# Side-chain swaps in a minibinder against a Sulfolobaceae DNA-binding protein

The target is a DNA-binding protein from Sulfolobaceae: MWREIPLHYIILEILKKRNAPITDEDLYNEVKKSVNYEISFSDFLKALMKLEIRGFITVTLIRENVRMINYIGEKE

The starting minibinder: SLRRERREAPDWARTFDRALEVVGRNNPGWSRRQIVAAAMRLLRDIMAQSGNTPGEIAILFRLLRPNFERAERQ

In silico complex, binder last:
């Protein structure tokens, strides 16, 4: 049975599997590879903001326009 | 395989304050009014993602009205 998976769950799944930090651009590219529909960078950033607000990830600016994303939700 | 998300949302006032911080950081040129409106929209989405019904969200927003008003007026 087919069903649509919300964007924030896809992001969390990728981050859990990596178990390591990833840049926002690299994460966006991985998300696009994981779905068969178009995802704007704007929608991706909104999803990241919601995850950060909920405390599932940390976002650290490591260069002027490069963010490092780290998963901290269900990790030990 | 599906443990509950450990990030509970027992303190929606704190979550709203964090939403204000995150929105403001990502939108440094926005007015206070714009930041609050966006934070409220994101908060509503987060409440829904946490399993709250529209009716429950309406109640939560009513309880948070003083927080929203304070944020807009400084």
């Amino acid at each position: 049975m087919w069903r649509e998976i919300p964007l924030h769950y896809i992001i969390l799944e990728i981050l859990k599997k990596r178990n390591a930090p990833i840049t926002d651009e690299d994460l966006y590219n991985e998300v696009k590879k994981s779905v068969n529909y178009e995802i704007s960078f704007s929608d991706f950033l909104k999803a990241l903001m919601k995850l950060e607000i909920r405390g599932f990830i940390t976002v650290t600016l490591i260069r002027e326009n490069v963010r490092m994303i780290n998963y901290i939700g269900e990790k030990e | 395989s599906l443990r509950r998300e450990r990030r509970e949302a027992p303190d929606w006032a704190r979550t709203f304050d964090r939403a204000l911080e995150v929105v403001g950081r990502n939108n440094p040129g926005w007015s206070r009014r714009q930041i609050v409106a966006a934070a409220m929209r994101l908060l509503r989405d987060i409440m829904a993602q946490s399993g709250n019904t529209p009716g429950e969200i309406a109640i939560l927003f009513r309880l948070l009205r003083p927080n929203f008003e304070r944020a807009e007026r400084q």

All structures and binding changes are computed, not measured, with outcomes reflecting how a prediction model rates each interface.

## 1. Candidate S50P

Swapping in S50P, on the binder's second helix, leaves the ranking about level with the start. Ser50 hydrogen-bonds to target Arg54, whereas proline makes no lasting contact, so that bond appears dispensable. The starting design remains the current lead.

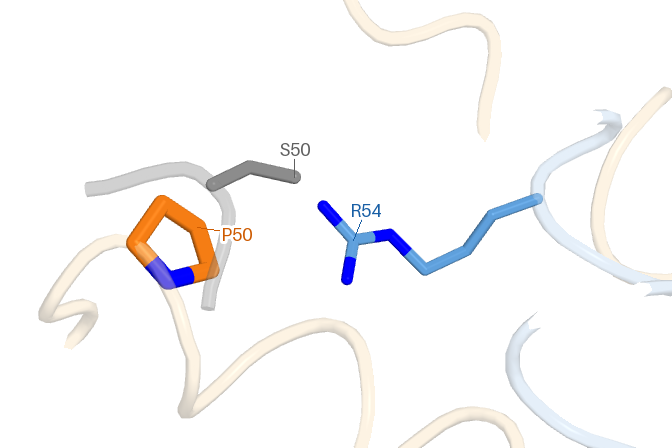
S50P beside target Arg54, with the old side chain in gray, the new one in orange and the target in blue. Each close-up shows one of several predicted models, with close polar atoms joined by dashes; the text counts only contacts that most of the models share.

## 2. Candidate I46K

The second-helix swap I46K is expected to reduce affinity sharply. Ile46 rests against target Lys50, Ile53 and Arg54, and with lysine the binder cannot be placed reliably. Trading a hydrophobic contact for a positive charge between two basic residues is the likely cause.

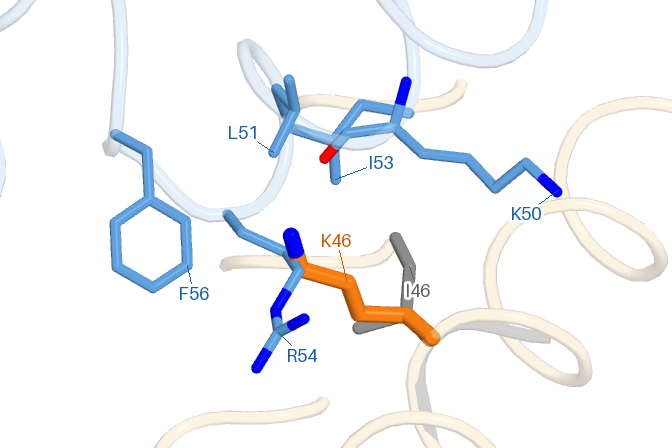
I46K laid onto the earlier design's pose, with target Lys50, Leu51, Ile53, Arg54 and Phe56.

## 3. Candidate R41E

With R41E, also in the second helix, the design ranks far higher and becomes the current lead. Arg41 has no stable target partner, and Glu41 only grazes target Lys46. So light a contact hardly explains the gain, but reversing the charge may turn repulsion from this lysine-bearing helix into attraction.

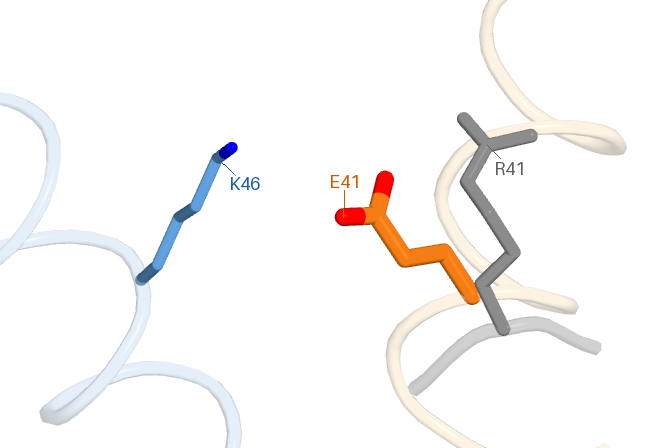
R41E beside target Lys46.

## 4. Candidate T15L

T15L, in the first helix, leaves predicted affinity essentially unchanged and is not kept. Threonine and leucine both just brush target Ile53, suggesting that this position is too peripheral for added hydrophobic bulk to matter.

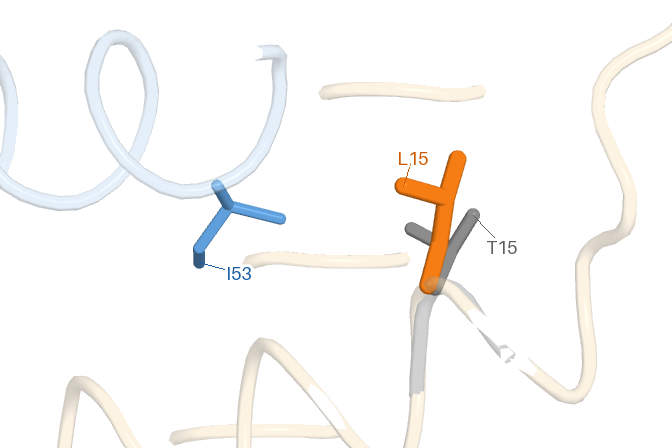
T15L near target Ile53.

## 5. Candidate E5K

The loop swap E5K ranks alongside the current lead, which stays in place. Neither residue holds a contact with the target, so this charge reversal is probably too remote to be felt.

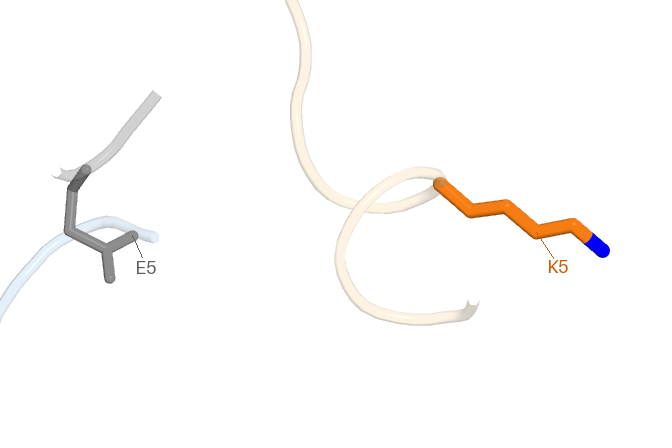
E5K, with the old binder laid onto the new pose and no target residue close enough to draw.

## 6. Candidate D45Y

A large loss of affinity is predicted for D45Y. From the second helix, Asp45 lies against target Lys50 and forms a salt bridge with it. Tyrosine yields no dependable model of the complex, plausibly because it removes the charge pairing and adds a bulky ring.

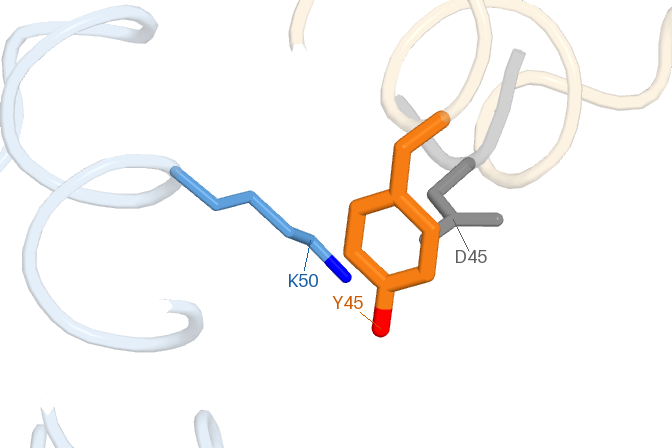
D45Y beside target Lys50.

## 7. Candidate Q49S

Q49S makes little difference to the ranking and is set aside. Gln49, in the second helix, leans on target His8 and hydrogen-bonds to both His8 and Arg54. The shorter serine scarcely reaches Arg54, which implies that these polar contacts contribute little.

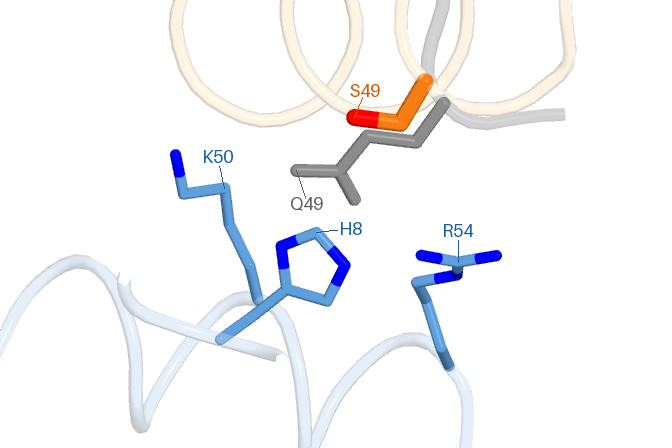
Q49S with target His8, Lys50 and Arg54.

## 8. Candidate D45W

D45W ranks far below the current lead. Tryptophan cannot reproduce Asp45's salt bridge to target Lys50, and the binding arrangement becomes uncertain. Together with tyrosine, it suggests that an aromatic surface is a poor substitute for a small acid here.

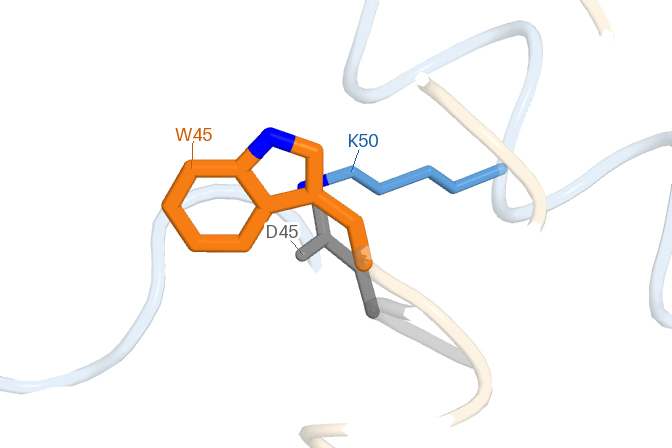
D45W beside target Lys50.

## 9. Candidate V22Y

In the first helix, V22Y is expected to reduce affinity greatly. Val22 nestles among target Met49, Glu52 and Ile53, while the tyrosine variant has no convincing docked position. The space is probably too tight for a ring.

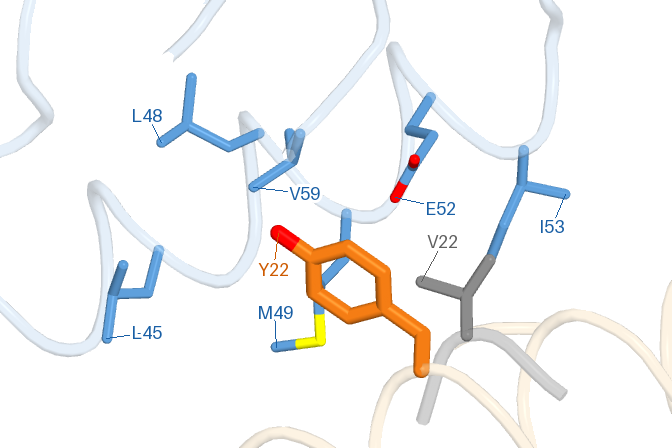
V22Y with target Leu45, Leu48, Met49, Glu52, Ile53 and Val59.

## 10. Candidate R25I

The design ranks much lower with R25I. Arg25 reaches from the first helix to form a salt bridge with target Glu52. Isoleucine has neither the length nor the charge for this, which may be why no trustworthy complex emerges.

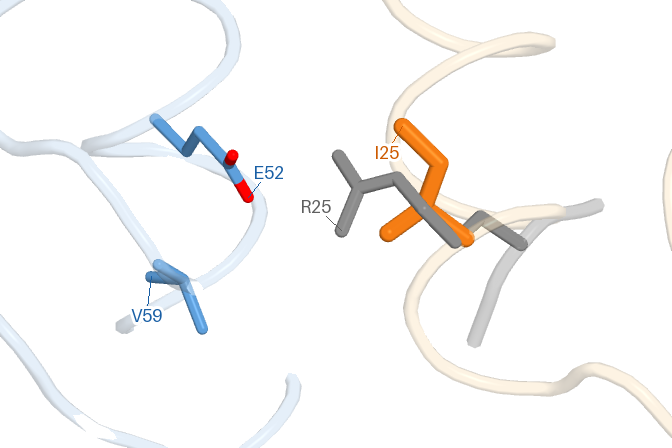
R25I with target Glu52 and Val59.

## 11. Candidate I46K with Glu41

Applied to the lead that now carries Glu41, I46K again ranks far lower. Ile46's packing against target Lys50, Ile53 and Arg54 gives way to an uncertain placement. The added acid apparently cannot offset a lysine at this spot.

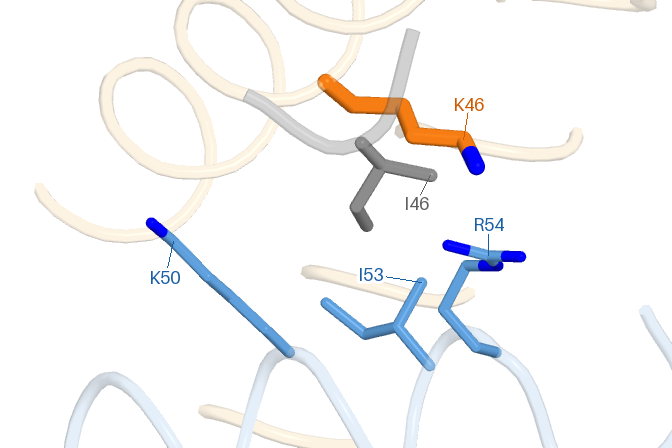
I46K with target Lys50, Ile53 and Arg54.

## 12. Candidate A38L

A38L is expected to enhance affinity, and it joins R41E in the current lead. Ala38, in the second helix, makes no consistent target contact, but leucine extends to target Met49. The longer side chain likely helps by covering more of that methionine's hydrophobic surface.

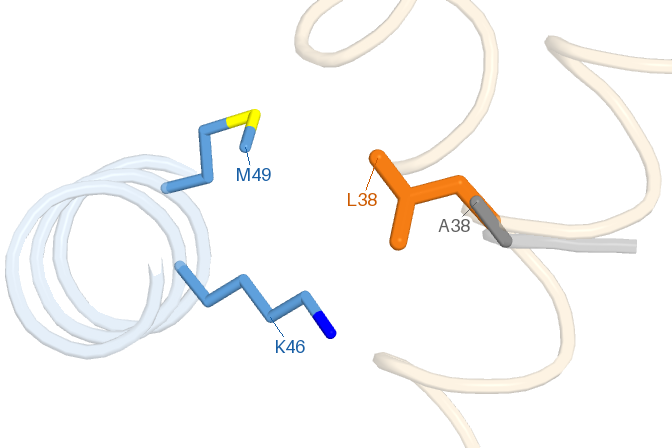
A38L with target Lys46 and Met49.

## 13. Candidate V22L

Predicted affinity falls steeply with V22L. Leucine keeps valine's contacts with target Glu52 and Ile53 but loses Met49. Since tyrosine also fares badly, the site seems to need valine's compact shape as well as its hydrophobicity.

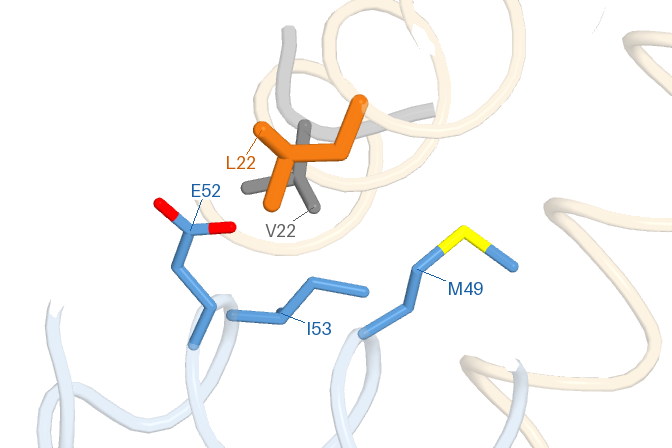
V22L with target Met49, Glu52 and Ile53.

## 14. Candidate A19V

The first-helix swap A19V ranks lower than the current lead. Both residues sit against target Ile53, but the second helix loses packing: binder Leu42 with target Ile53, binder Asp45 with target Lys50, and binder Ile46 with target Arg54. The extra bulk may wedge the surfaces apart.

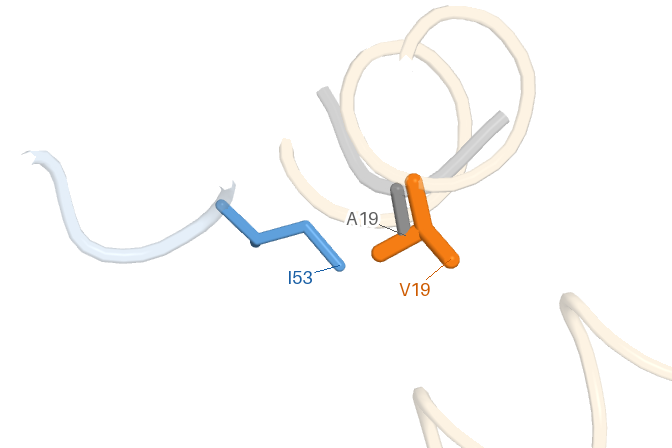
A19V beside target Ile53.

## 15. Candidate L42E

L42E is expected to reduce affinity substantially. Leu42, in the second helix, contacts target Lys46, Met49, Lys50 and Ile53. Glutamate keeps all but Lys46 and even forms a salt bridge with Lys50. However, binder Asn26 loses target Met49, and binder Glu41 loses the salt bridge it makes with target Lys46 in the current lead. The new ion pair probably cannot repay the cost of placing a charge amid hydrophobic packing.

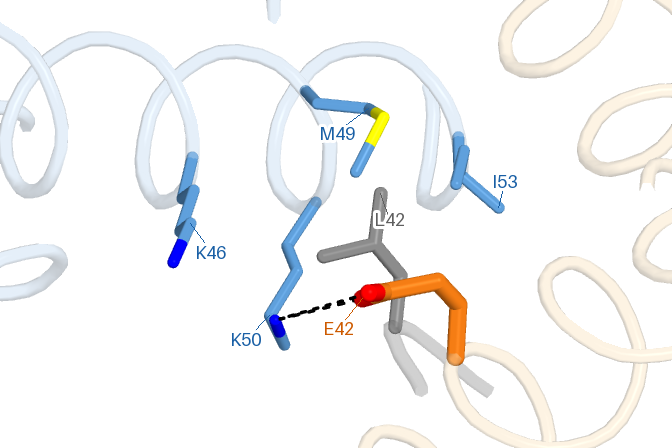
L42E with target Lys46, Met49, Lys50 and Ile53.

## 16. Candidate N26F

N26F ranks higher and is carried forward with R41E and A38L. Asn26, in the first helix, touches target Met49 and hydrogen-bonds to target Glu52. Phenylalanine gives up that bond but spreads across target Leu45, Leu48, Met49, Val59 and Arg67, while its backbone hydrogen-bonds to Arg67. The ring appears to fill a largely hydrophobic patch between the target's helix and strands.

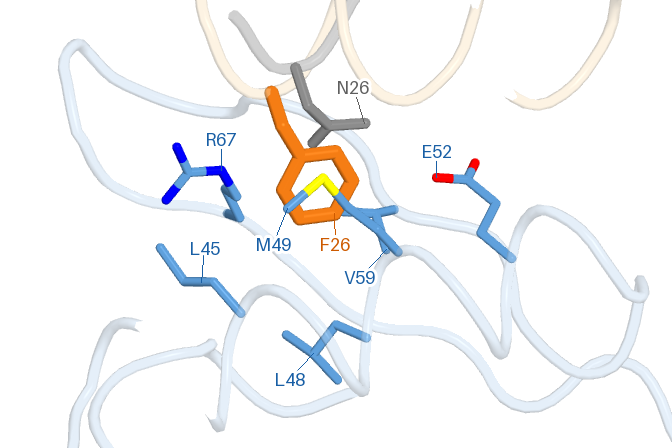
N26F with target Leu45, Leu48, Met49, Glu52, Val59 and Arg67.

## 17. Candidate E5D

No appreciable change in affinity is predicted for E5D, so the current lead stands. Aspartate, like glutamate and lysine at this loop position, has no persistent contact with the target.

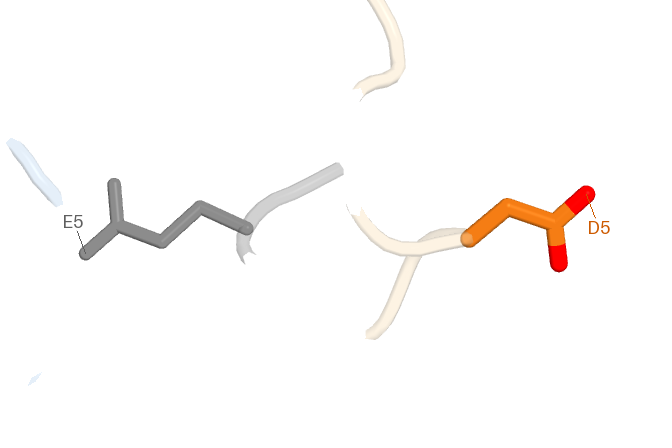
E5D, with the old binder laid onto the new pose and no target residue near enough to show.

## 18. Candidate A19I

With A19I, the design ranks lower. Isoleucine meets target Ile53 as alanine does, yet binder Leu42 loses its contact with Ile53, and binder Ile46 parts from target Arg54. This echoes valine and supports the idea that a larger residue here disturbs the neighbouring helix's fit.

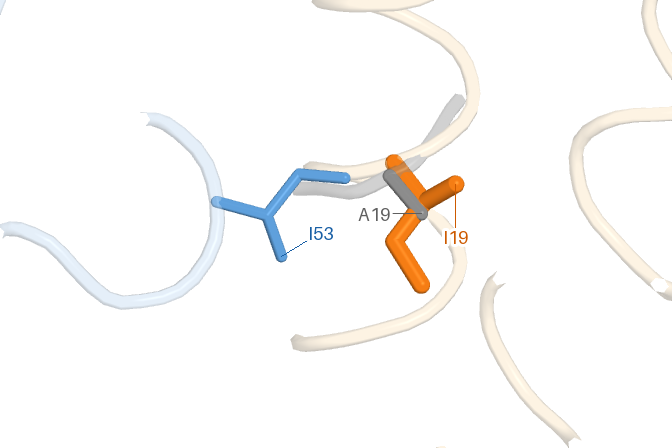
A19I beside target Ile53.

## 19. Candidate L42K

L42K brings a large drop in expected affinity. Of leucine's target partners, Lys46, Met49, Lys50 and Ile53, lysine retains only Ile53. The salt bridges from binder Glu41 to target Lys46 and from binder Asp45 to target Lys50 also disappear. With both charges faring poorly, the position seems to call for a hydrophobic side chain.

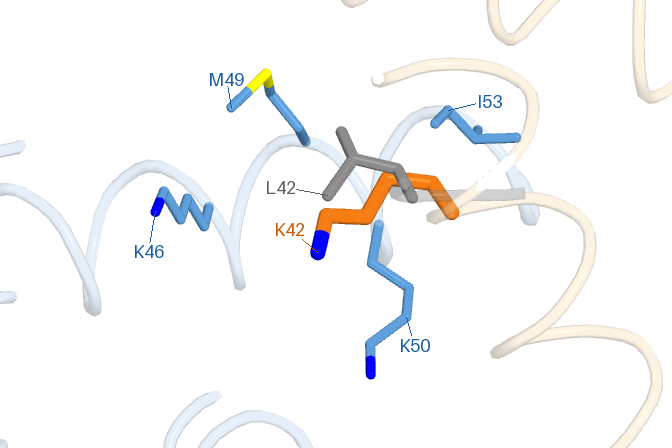
L42K with target Lys46, Met49, Lys50 and Ile53.

## The resulting design

The best design overall combines A38L, R41E and N26F. It ranks far higher than the start, and its interface is predicted with confidence.

Its sequence: SLRRERREAPDWARTFDRALEVVGRFNPGWSRRQIVALAMELLRDIMAQSGNTPGEIAILFRLLRPNFERAERQ

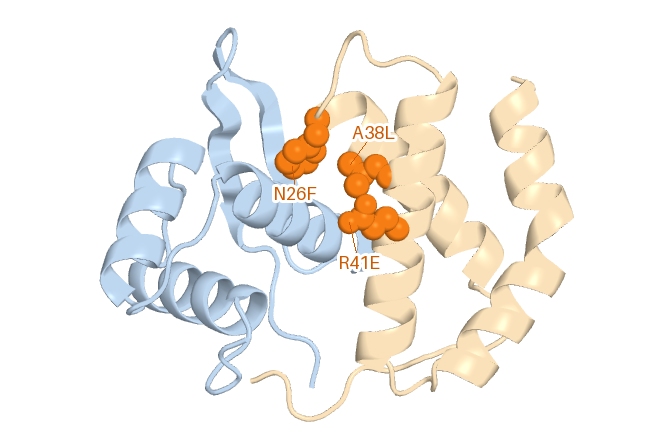
The whole final complex, with the target in pale blue, the binder in pale orange and the N26F, A38L and R41E side chains as orange spheres.

## What this target wants from a binder

The predictions favor a closely fitted hydrophobic core around target Met49 and Ile53, supplied by binder Ala19, Val22, Leu42 and Ile46. Larger hydrophobic residues are favored where there seems to be room: binder Leu38 reaches Met49, and binder Phe26 covers the patch around target Leu45, Leu48 and Val59.

Around that core, they favor complementary charges. Binder Glu41 and Asp45 pair with target Lys46 and Lys50, and binder Arg25 pairs with target Glu52. Binder Arg18 hydrogen-bonds to the target backbone, though no swap tests its importance. The swaps tried at binder positions 5, 15, 49 and 50 matter little.

The binder changes to avoid, by these predictions, are extra bulk at positions 19 and 22, either charge at 42, lysine at 46, and hydrophobic or aromatic replacements for the salt-bridging Arg25 and Asp45.